Shaping a minibinder against a bacterial Rieske domain

The binder covers a patch of strands and loops on a bacterial Rieske domain-containing protein, where nonpolar side chains lie beside several acidic ones. All structures and binding outcomes here come from computational prediction, not from measurement.

Target sequence: MSRENFHKACKVSELKEGVGKRVYLDDEEIAIFKVNEEIFALSNICPHQKARKIHEGFIEDHGVICPLHGWKFDLATGNLAPDRRGLKTYPLKIENGFVFVNVIKKELSW

Starting binder, 81 residues: SRDLRFMARERRKLRRLAEAVAGEPDEEAEHIRSSFRFLEGYYFRYLRALARGDERERRKVERIFRQRVAWIERLRRRRRQ

Backbone model:
Amino acid sequence: MSRENFHKACKVSELKEGVGKRVYLDDEEIAIFKVNEEIFALSNICPHQKARKIHEGFIEDHGVICPLHGWKFDLATGNLAPDRRGLKTYPLKIENGFVFVNVIKKELSW
Amino acid sequence: SRDLRFMARERRKLRRLAEAVAGEPDEEAEHIRSSFRFLEGYYFRYLRALARGDERERRKVERIFRQRVAWIERLRRRRRQ
């Protein structure tokens, strides 16, 4: 059973191509990117050292590179590799020119 | 080329900084060391792209290299005494 928990994150107009935006929604720090007109929401916390730097990352192809150690995460899945998890990703929707992010709180430990 | 000379110079400068803080535990020292590893990787990617005449890859790599140089410069300037 999934529970929706959408929060208004920002205006679409505030997003610049390839430039991350940090937002705080429901106690989660989230980085939002616009790349090739597509919008992605990922955890701002790089798992390597829990650095709050993903929004400062550099876009290469379909990924974001953490500026600290150069780990590259897929924008859509958050994965470091096809079978290696990396960053939490968040569903989102665009309504009336605003980005809304679904801050899902379900445990994924299994 | 002028861009290659710039990139080689920045790589050498950051290597010296990383060596100077080798073993230091603080956050800025780690950022300096990681930035050097990053720049070294992109520098050699640039050389490969240049050798292959892969203009799209060359421009992409140079952009990211320059973004990383600017990033570490801002970090070092900002709040460290």
């Amino acid at each position: 059973m999934s529970r929706e928990n959408f929060h208004k994150a920002c205006k679409v107009s505030e997003l610049k191509e390839g430039v991350g935006k940090r937002v705080y929604l429901d106690d989660e720090e989230i980085a939002i990117f616009k790349v090739n007109e597509e919008i992605f929401a990922l955890s701002n916390i790089c798992p390597h050292q829990k650095a709050r730097k993903i929004h400062e990352g550099f876009i290469e192809d379909h990924g974001v590179i953490c500026p600290l150690h150069g780990w590259k995460f897929d924008l859509a899945t958050g994965n470091l590799a096809p079978d290696r998890r990396g960053l939490k990703t968040y569903p989102l929707k665009i309504e009336n020119g605003f980005v809304f992010v679904n801050v899902i709180k379900k445990e994924l430990s299994w | 080329s002028r861009d290659l000379r710039f990139m080689a110079r920045e790589r050498r400068k950051l290597r010296r900084l990383a060596e100077a803080v080798a073993g230091e535990p603080d956050e800025e020292a780690e950022h300096i060391r990681s930035s050097f590893r990053f720049l070294e990787g992109y520098y050699f990617r640039y050389l490969r792209a240049l050798a292959r005449g892969d203009e799209r890859e060359r421009r992409k790599v140079e952009r990211i290299f320059r973004q990383r140089v600017a990033w570490i410069e801002r970090l070092r300037r900002r709040r460290r005494q």

The binder meets this surface with its second and third helices. Each variant is built on the current lead, the best design so far, and compared with it.

Q: Is the I64L variant predicted to bind worse than the starting design?

A: Yes, it is worse. Binder I64, in helix 3, rests against target E60, and with leucine the binder has no reliable placement. The two side chains are the same size, so their branching may matter. The starting design remains the current lead.

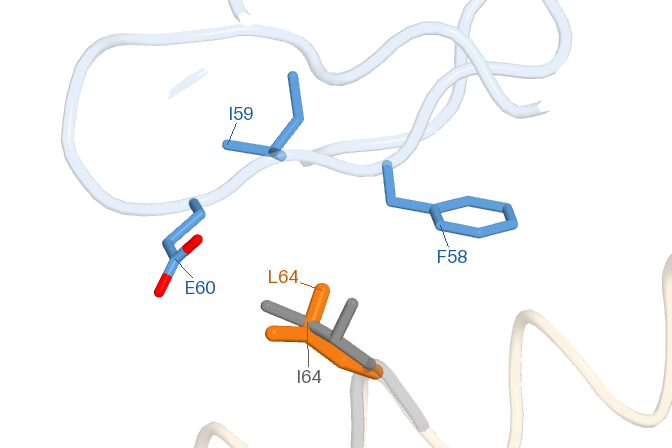
I64L near target F58, I59 and E60, with the old side chain gray, the new one orange and target residues blue. Each close-up shows one of several predicted models, with close polar atoms joined by dashes; the text goes by what most predictions agree on, which may be fewer bonds.

Q: What do R37Y, F38R and R63E together do to predicted binding?

A: They impair it greatly, and no convincing complex forms. In helix 2, binder R37 has no steady contact and F38 lies against target I65 and G70; in helix 3, R63 grazes target I59. Putting a charge on the nonpolar patch is a plausible cause, but the three mutations cannot be separated.

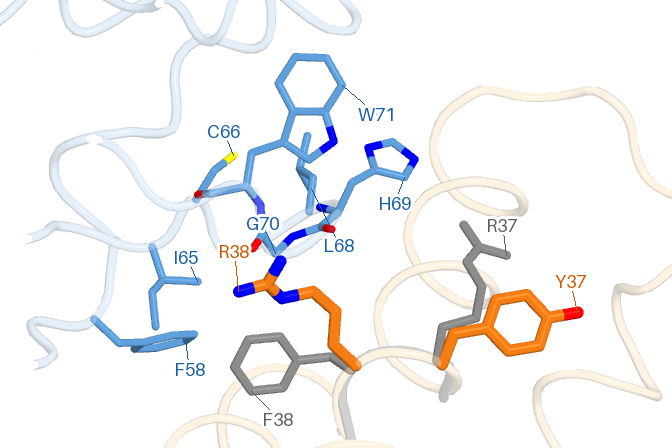
F38R and R37Y, overlaid on the lead's pose, near target F58, I65, L68, H69 and G70.

Q: In what direction, if any, does F38L move predicted binding?

A: Upward, and this variant becomes the current lead. Leucine keeps the contact with target G70 and trades I65 for H69. Binder Y42 loses its hydrogen bond to target E60, and binder R68 its bond to the target L68 backbone. A smaller nonpolar side chain may fit this loop well enough to outweigh both losses.

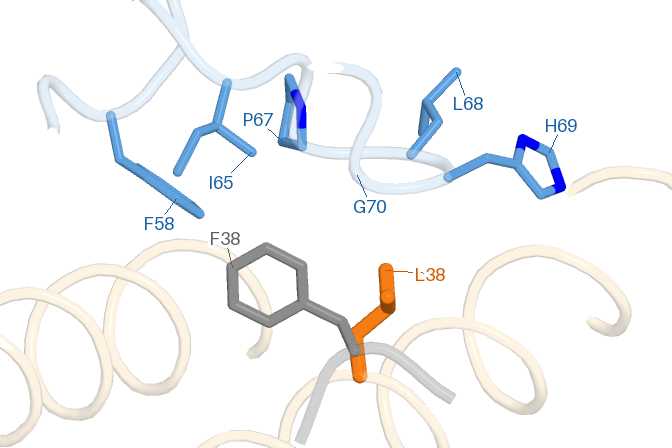
F38L among target I65, P67, L68, H69 and G70.

Q: Could you say whether E30D, S34D and R37A together are favourable for binding?

A: They are predicted to be neutral and are not kept. In helix 2, binder positions 30 and 37 give up only glancing contacts. Position 34 swaps a hydrogen bond to the target L68 backbone for bonding and packing with H69, while binder W71 loses its bond to target E56. Gains and losses may cancel.

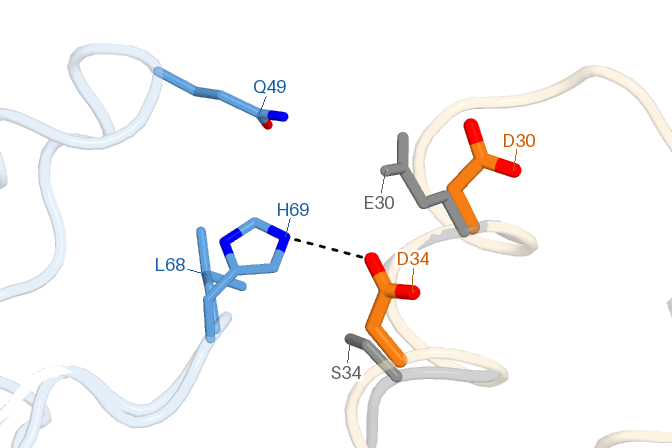
S34D and E30D beside target Q49, L68 and H69.

Q: Is the H31M variant expected to bind worse than the current lead?

A: Yes, it is worse. Binder H31, in helix 2, leans on target L68. Methionine does too and also reaches target K53, but binder I64 loses target F58 and binder W71 loses target L68. The extra reach seems to cost nonpolar packing along helix 3.

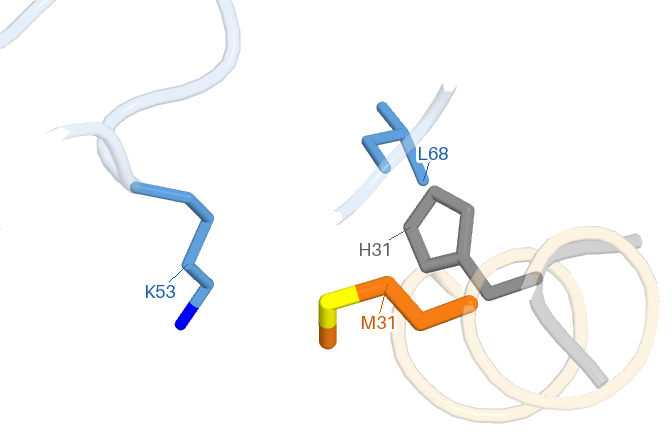
H31M beside target K53 and L68.

Q: What do K60Y, R63F and R68V, all in helix 3, do to modelled binding?

A: They impair it. Binder position 60 loses salt bridges to target E60 and D61, while positions 63 and 68 lose hydrogen bonds to the target backbone at I59 and P67. Helix 2 contacts also rearrange, and binder W71 no longer bonds to target E56. Removing three positive charges near an acidic surface may be the cost, though no single mutation can be blamed.

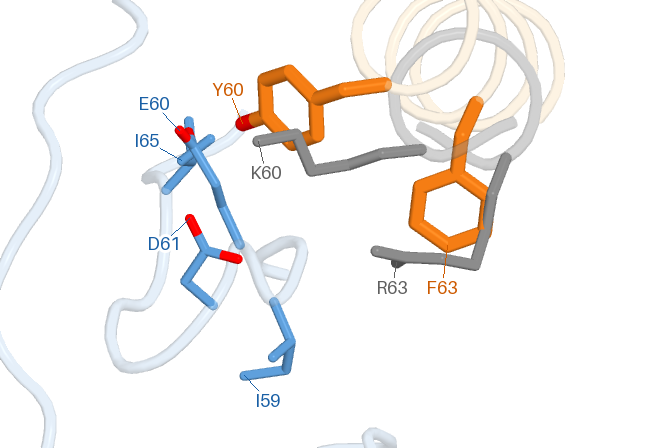
K60Y and R63F near target I59, E60, D61 and I65.

Q: Which way, if any, do E30D, H31Y and Q67M move computed binding?

A: Sharply downward, leaving no dependable pose. In the lead, binder E30 brushes target Q49 and H69, binder H31 meets target L68, and Q67 in helix 3 sits against target F58. E30D also appears in a neutral variant, so suspicion leans toward the other two mutations.

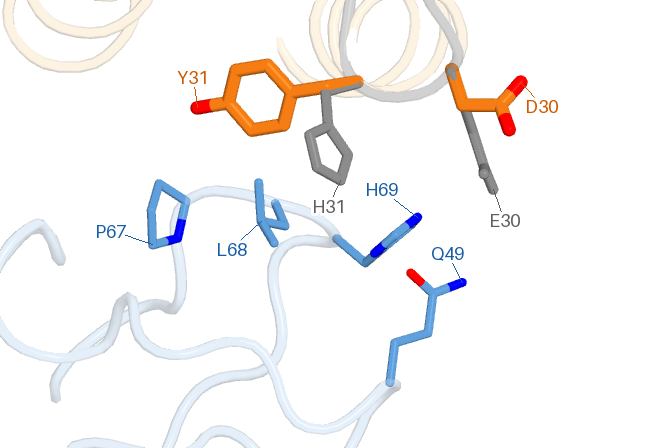
H31Y and E30D, overlaid on the lead's pose, near target Q49, P67, L68 and H69.

Q: Is Y42W a favourable mutation for binding?

A: No, it is predicted to be highly unfavourable. Binder Y42, in helix 2, only skims target I65 in this lead, yet with tryptophan the binder cannot be placed with confidence. The larger ring may be hard to accommodate in this particular design.

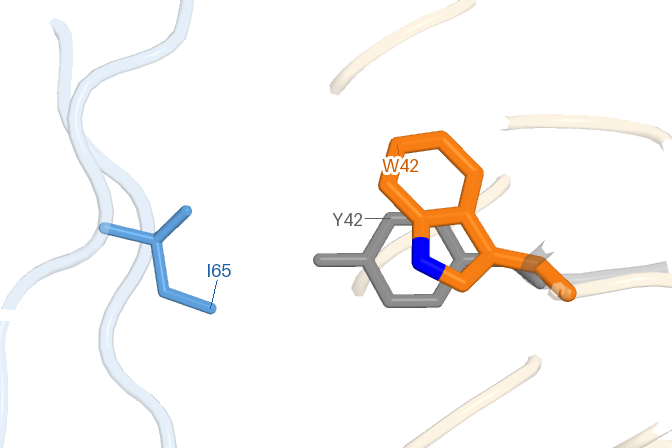
Y42W, overlaid on the lead's pose, beside target I65.

Q: Is the R74I variant predicted to bind worse than the current lead?

A: Yes, far worse, with no trustworthy complex. Binder R74, in helix 3, makes only marginal contact with target E56. Its positive charge may suit that acidic neighbour, but so slight a contact does not explain so large a drop.

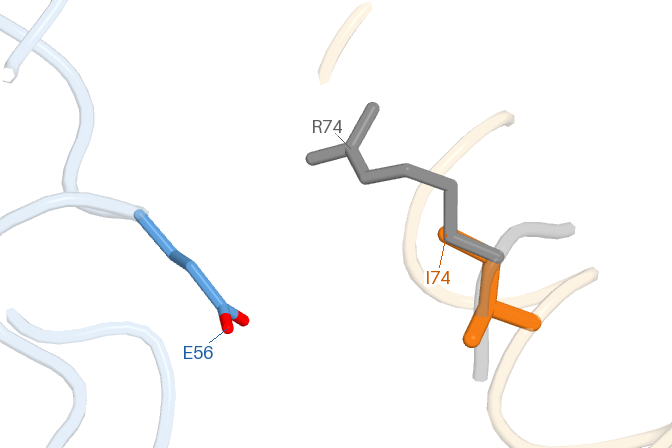
R74I beside target E56.

Q: What does R78E do to predicted binding?

A: It leaves binding about unchanged, and the lead keeps arginine. Binder R78, in helix 3, forms a salt bridge with target E56 but also sits near the positive target K53. Glutamate makes no lasting contact, so an attraction and a repulsion probably disappear together.

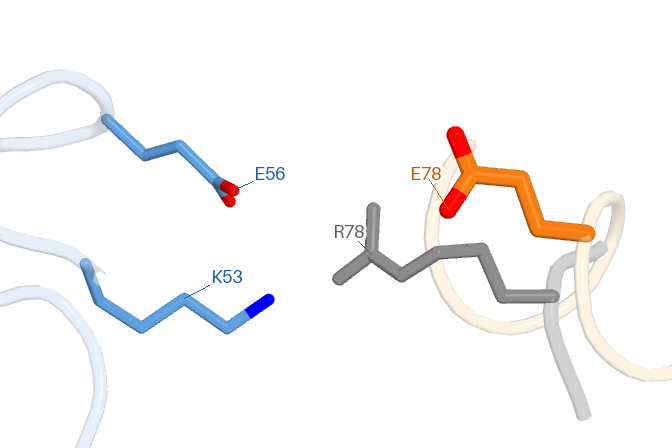
R78E near target K53 and E56.

Q: In what direction, if any, does R63Y move modelled binding?

A: Steeply downward. Binder R63 donates a hydrogen bond to the target I59 backbone, and the tyrosine variant finds no settled position. A long, positive side chain seems to suit this spot. The earlier variant containing R63F still docks without that bond, however, so its loss is only a partial explanation.

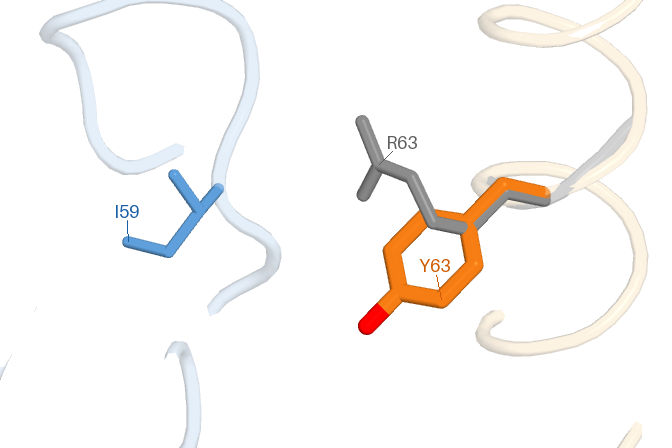
R63Y beside target I59.

Q: Could you say whether Y42N, Q67M and W71Y together favour binding?

A: No, the prediction is strongly unfavourable, with no credible pose. Binder Y42 grazes target I65, binder Q67 touches target F58, and W71 in helix 3 spans target E56, F58, P67 and L68. Disturbed packing around F58 may be responsible. Both variants containing Q67M fare very badly, but neither isolates it.

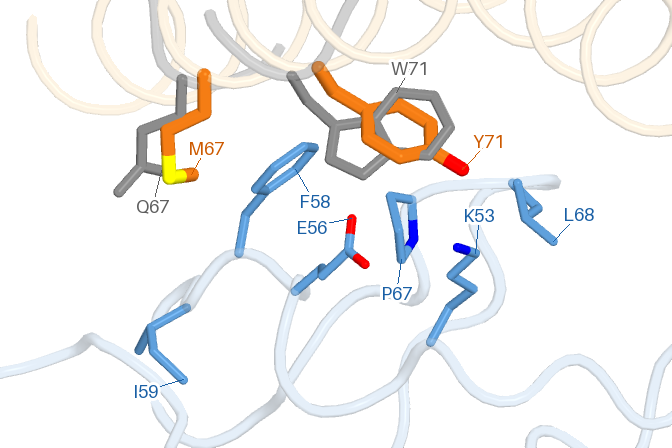
W71Y and Q67M, overlaid on the lead's pose, near target E56, F58, P67 and L68.

Q: Is the variant with S34A, S35A and R68M expected to bind worse than the current lead?

A: No, it is far better, and all three mutations carry forward. Binder S34 and R68 give up hydrogen bonds to the target backbone at L68 and P67. Now A34 nestles against target H69, A35 gains a light touch on target P67 and L68, and M68 keeps target F58. Binder L38 also reaches target P67, and Y42 regains its bond to target E60. Nonpolar side chains may seat the helices better around this loop, though the credit belongs to the set.

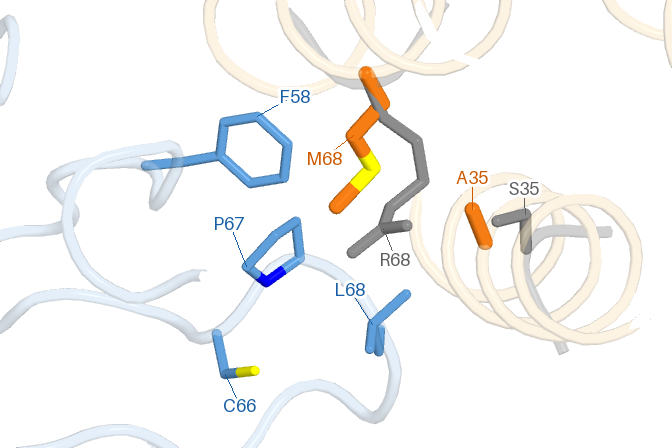
R68M and S35A near target F58, C66, P67 and L68.

Q: What does Y42W do to predicted binding in this new lead?

A: It leaves binding much the same, so tyrosine stays. Tryptophan replaces the hydrogen bond to target E60 with packing against E60 and I65, apparently an even trade. The same mutation is very damaging in the previous lead, so its effect depends on the surrounding residues.

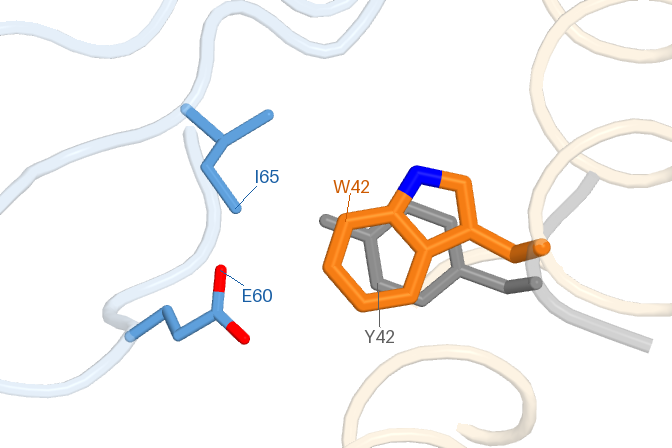
Y42W beside target E60 and I65.

Q: Which way, if any, does W71F move computed binding?

A: Upward, making this the current lead. Phenylalanine loses the hydrogen bond to target E56 but still lies against target K53, E56, F58, P67 and L68. Binder R74 gains a salt bridge with E56, suggesting that the smaller ring preserves the packing while freeing that glutamate for a charged partner.

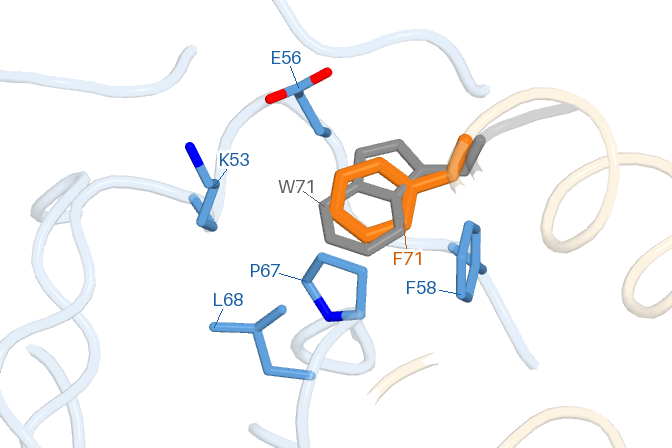
W71F among target K53, E56, F58, P67 and L68.

Q: Are L38E, K60M and F71Y together favourable for binding?

A: No, they are predicted to be very unfavourable, and no reliable complex emerges. L38E puts a charge where leucine meets target P67, H69 and G70. K60M removes the charge that pairs with target E60 and D61, and F71Y adds a hydroxyl to a well-surrounded ring. Any of these could contribute.

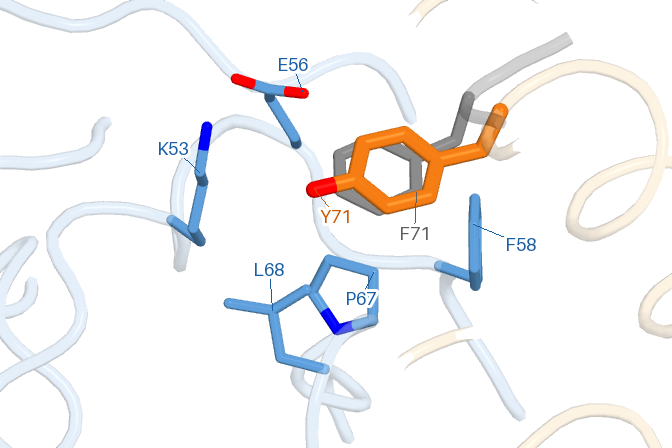
F71Y among target K53, E56, F58, P67 and L68.

Q: Is the L38M variant predicted to bind worse than the current lead?

A: Yes, it is worse. Methionine keeps target P67, H69 and G70 and adds L68. However, binder Y42 loses its bond to target E60, and binder E57 comes close to that same negative residue. The longer side chain may shift the binder enough to spoil its polar contacts.

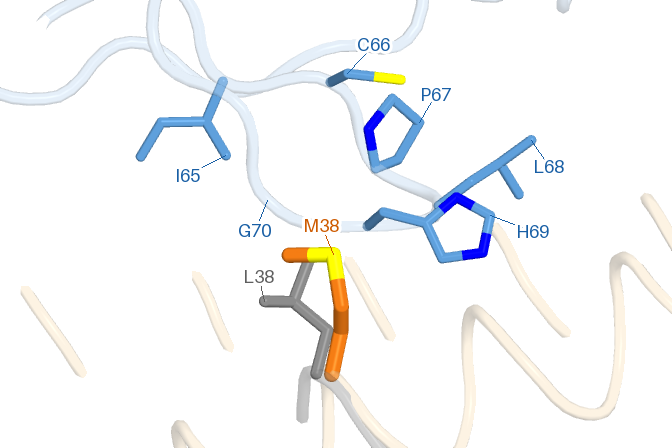
L38M near target I65, P67, L68, H69 and G70.

The best design carries S34A, S35A, F38L, R68M and W71F. It is predicted to bind far better than the start, with a confidently modelled interface.

Final sequence: SRDLRFMARERRKLRRLAEAVAGEPDEEAEHIRAAFRLLEGYYFRYLRALARGDERERRKVERIFRQMVAFIERLRRRRRQ

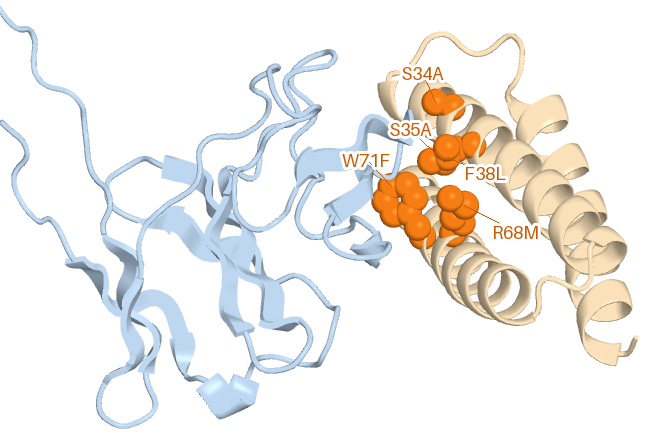
The final complex, with the target pale blue, the binder pale orange and side chains that differ from the start as orange spheres.

The predictions favour a nonpolar centre over target F58 and the stretch from P67 to G70. On the binder, that means leucine at 38 over phenylalanine or methionine, phenylalanine at 71 over tryptophan, and isoleucine at 64 over leucine. Alanines at 34 and 35 with methionine at 68 are favoured as a group, while H31 and Q67 supply further packing.

Around that centre, the predictions favour polar and positive binder side chains: Y42, R45 and K60 facing target E60, with K60 also reaching D61, R63 at the target I59 backbone, and R74 beside target E56. Binder position 78 tolerates a charge reversal. The predictions argue against aromatic rings at 63, isoleucine at 74 and, on evidence from combined mutations only, a charge at 38 or the loss of one at 60. An added contact is no guarantee of stronger predicted binding when it disturbs others nearby.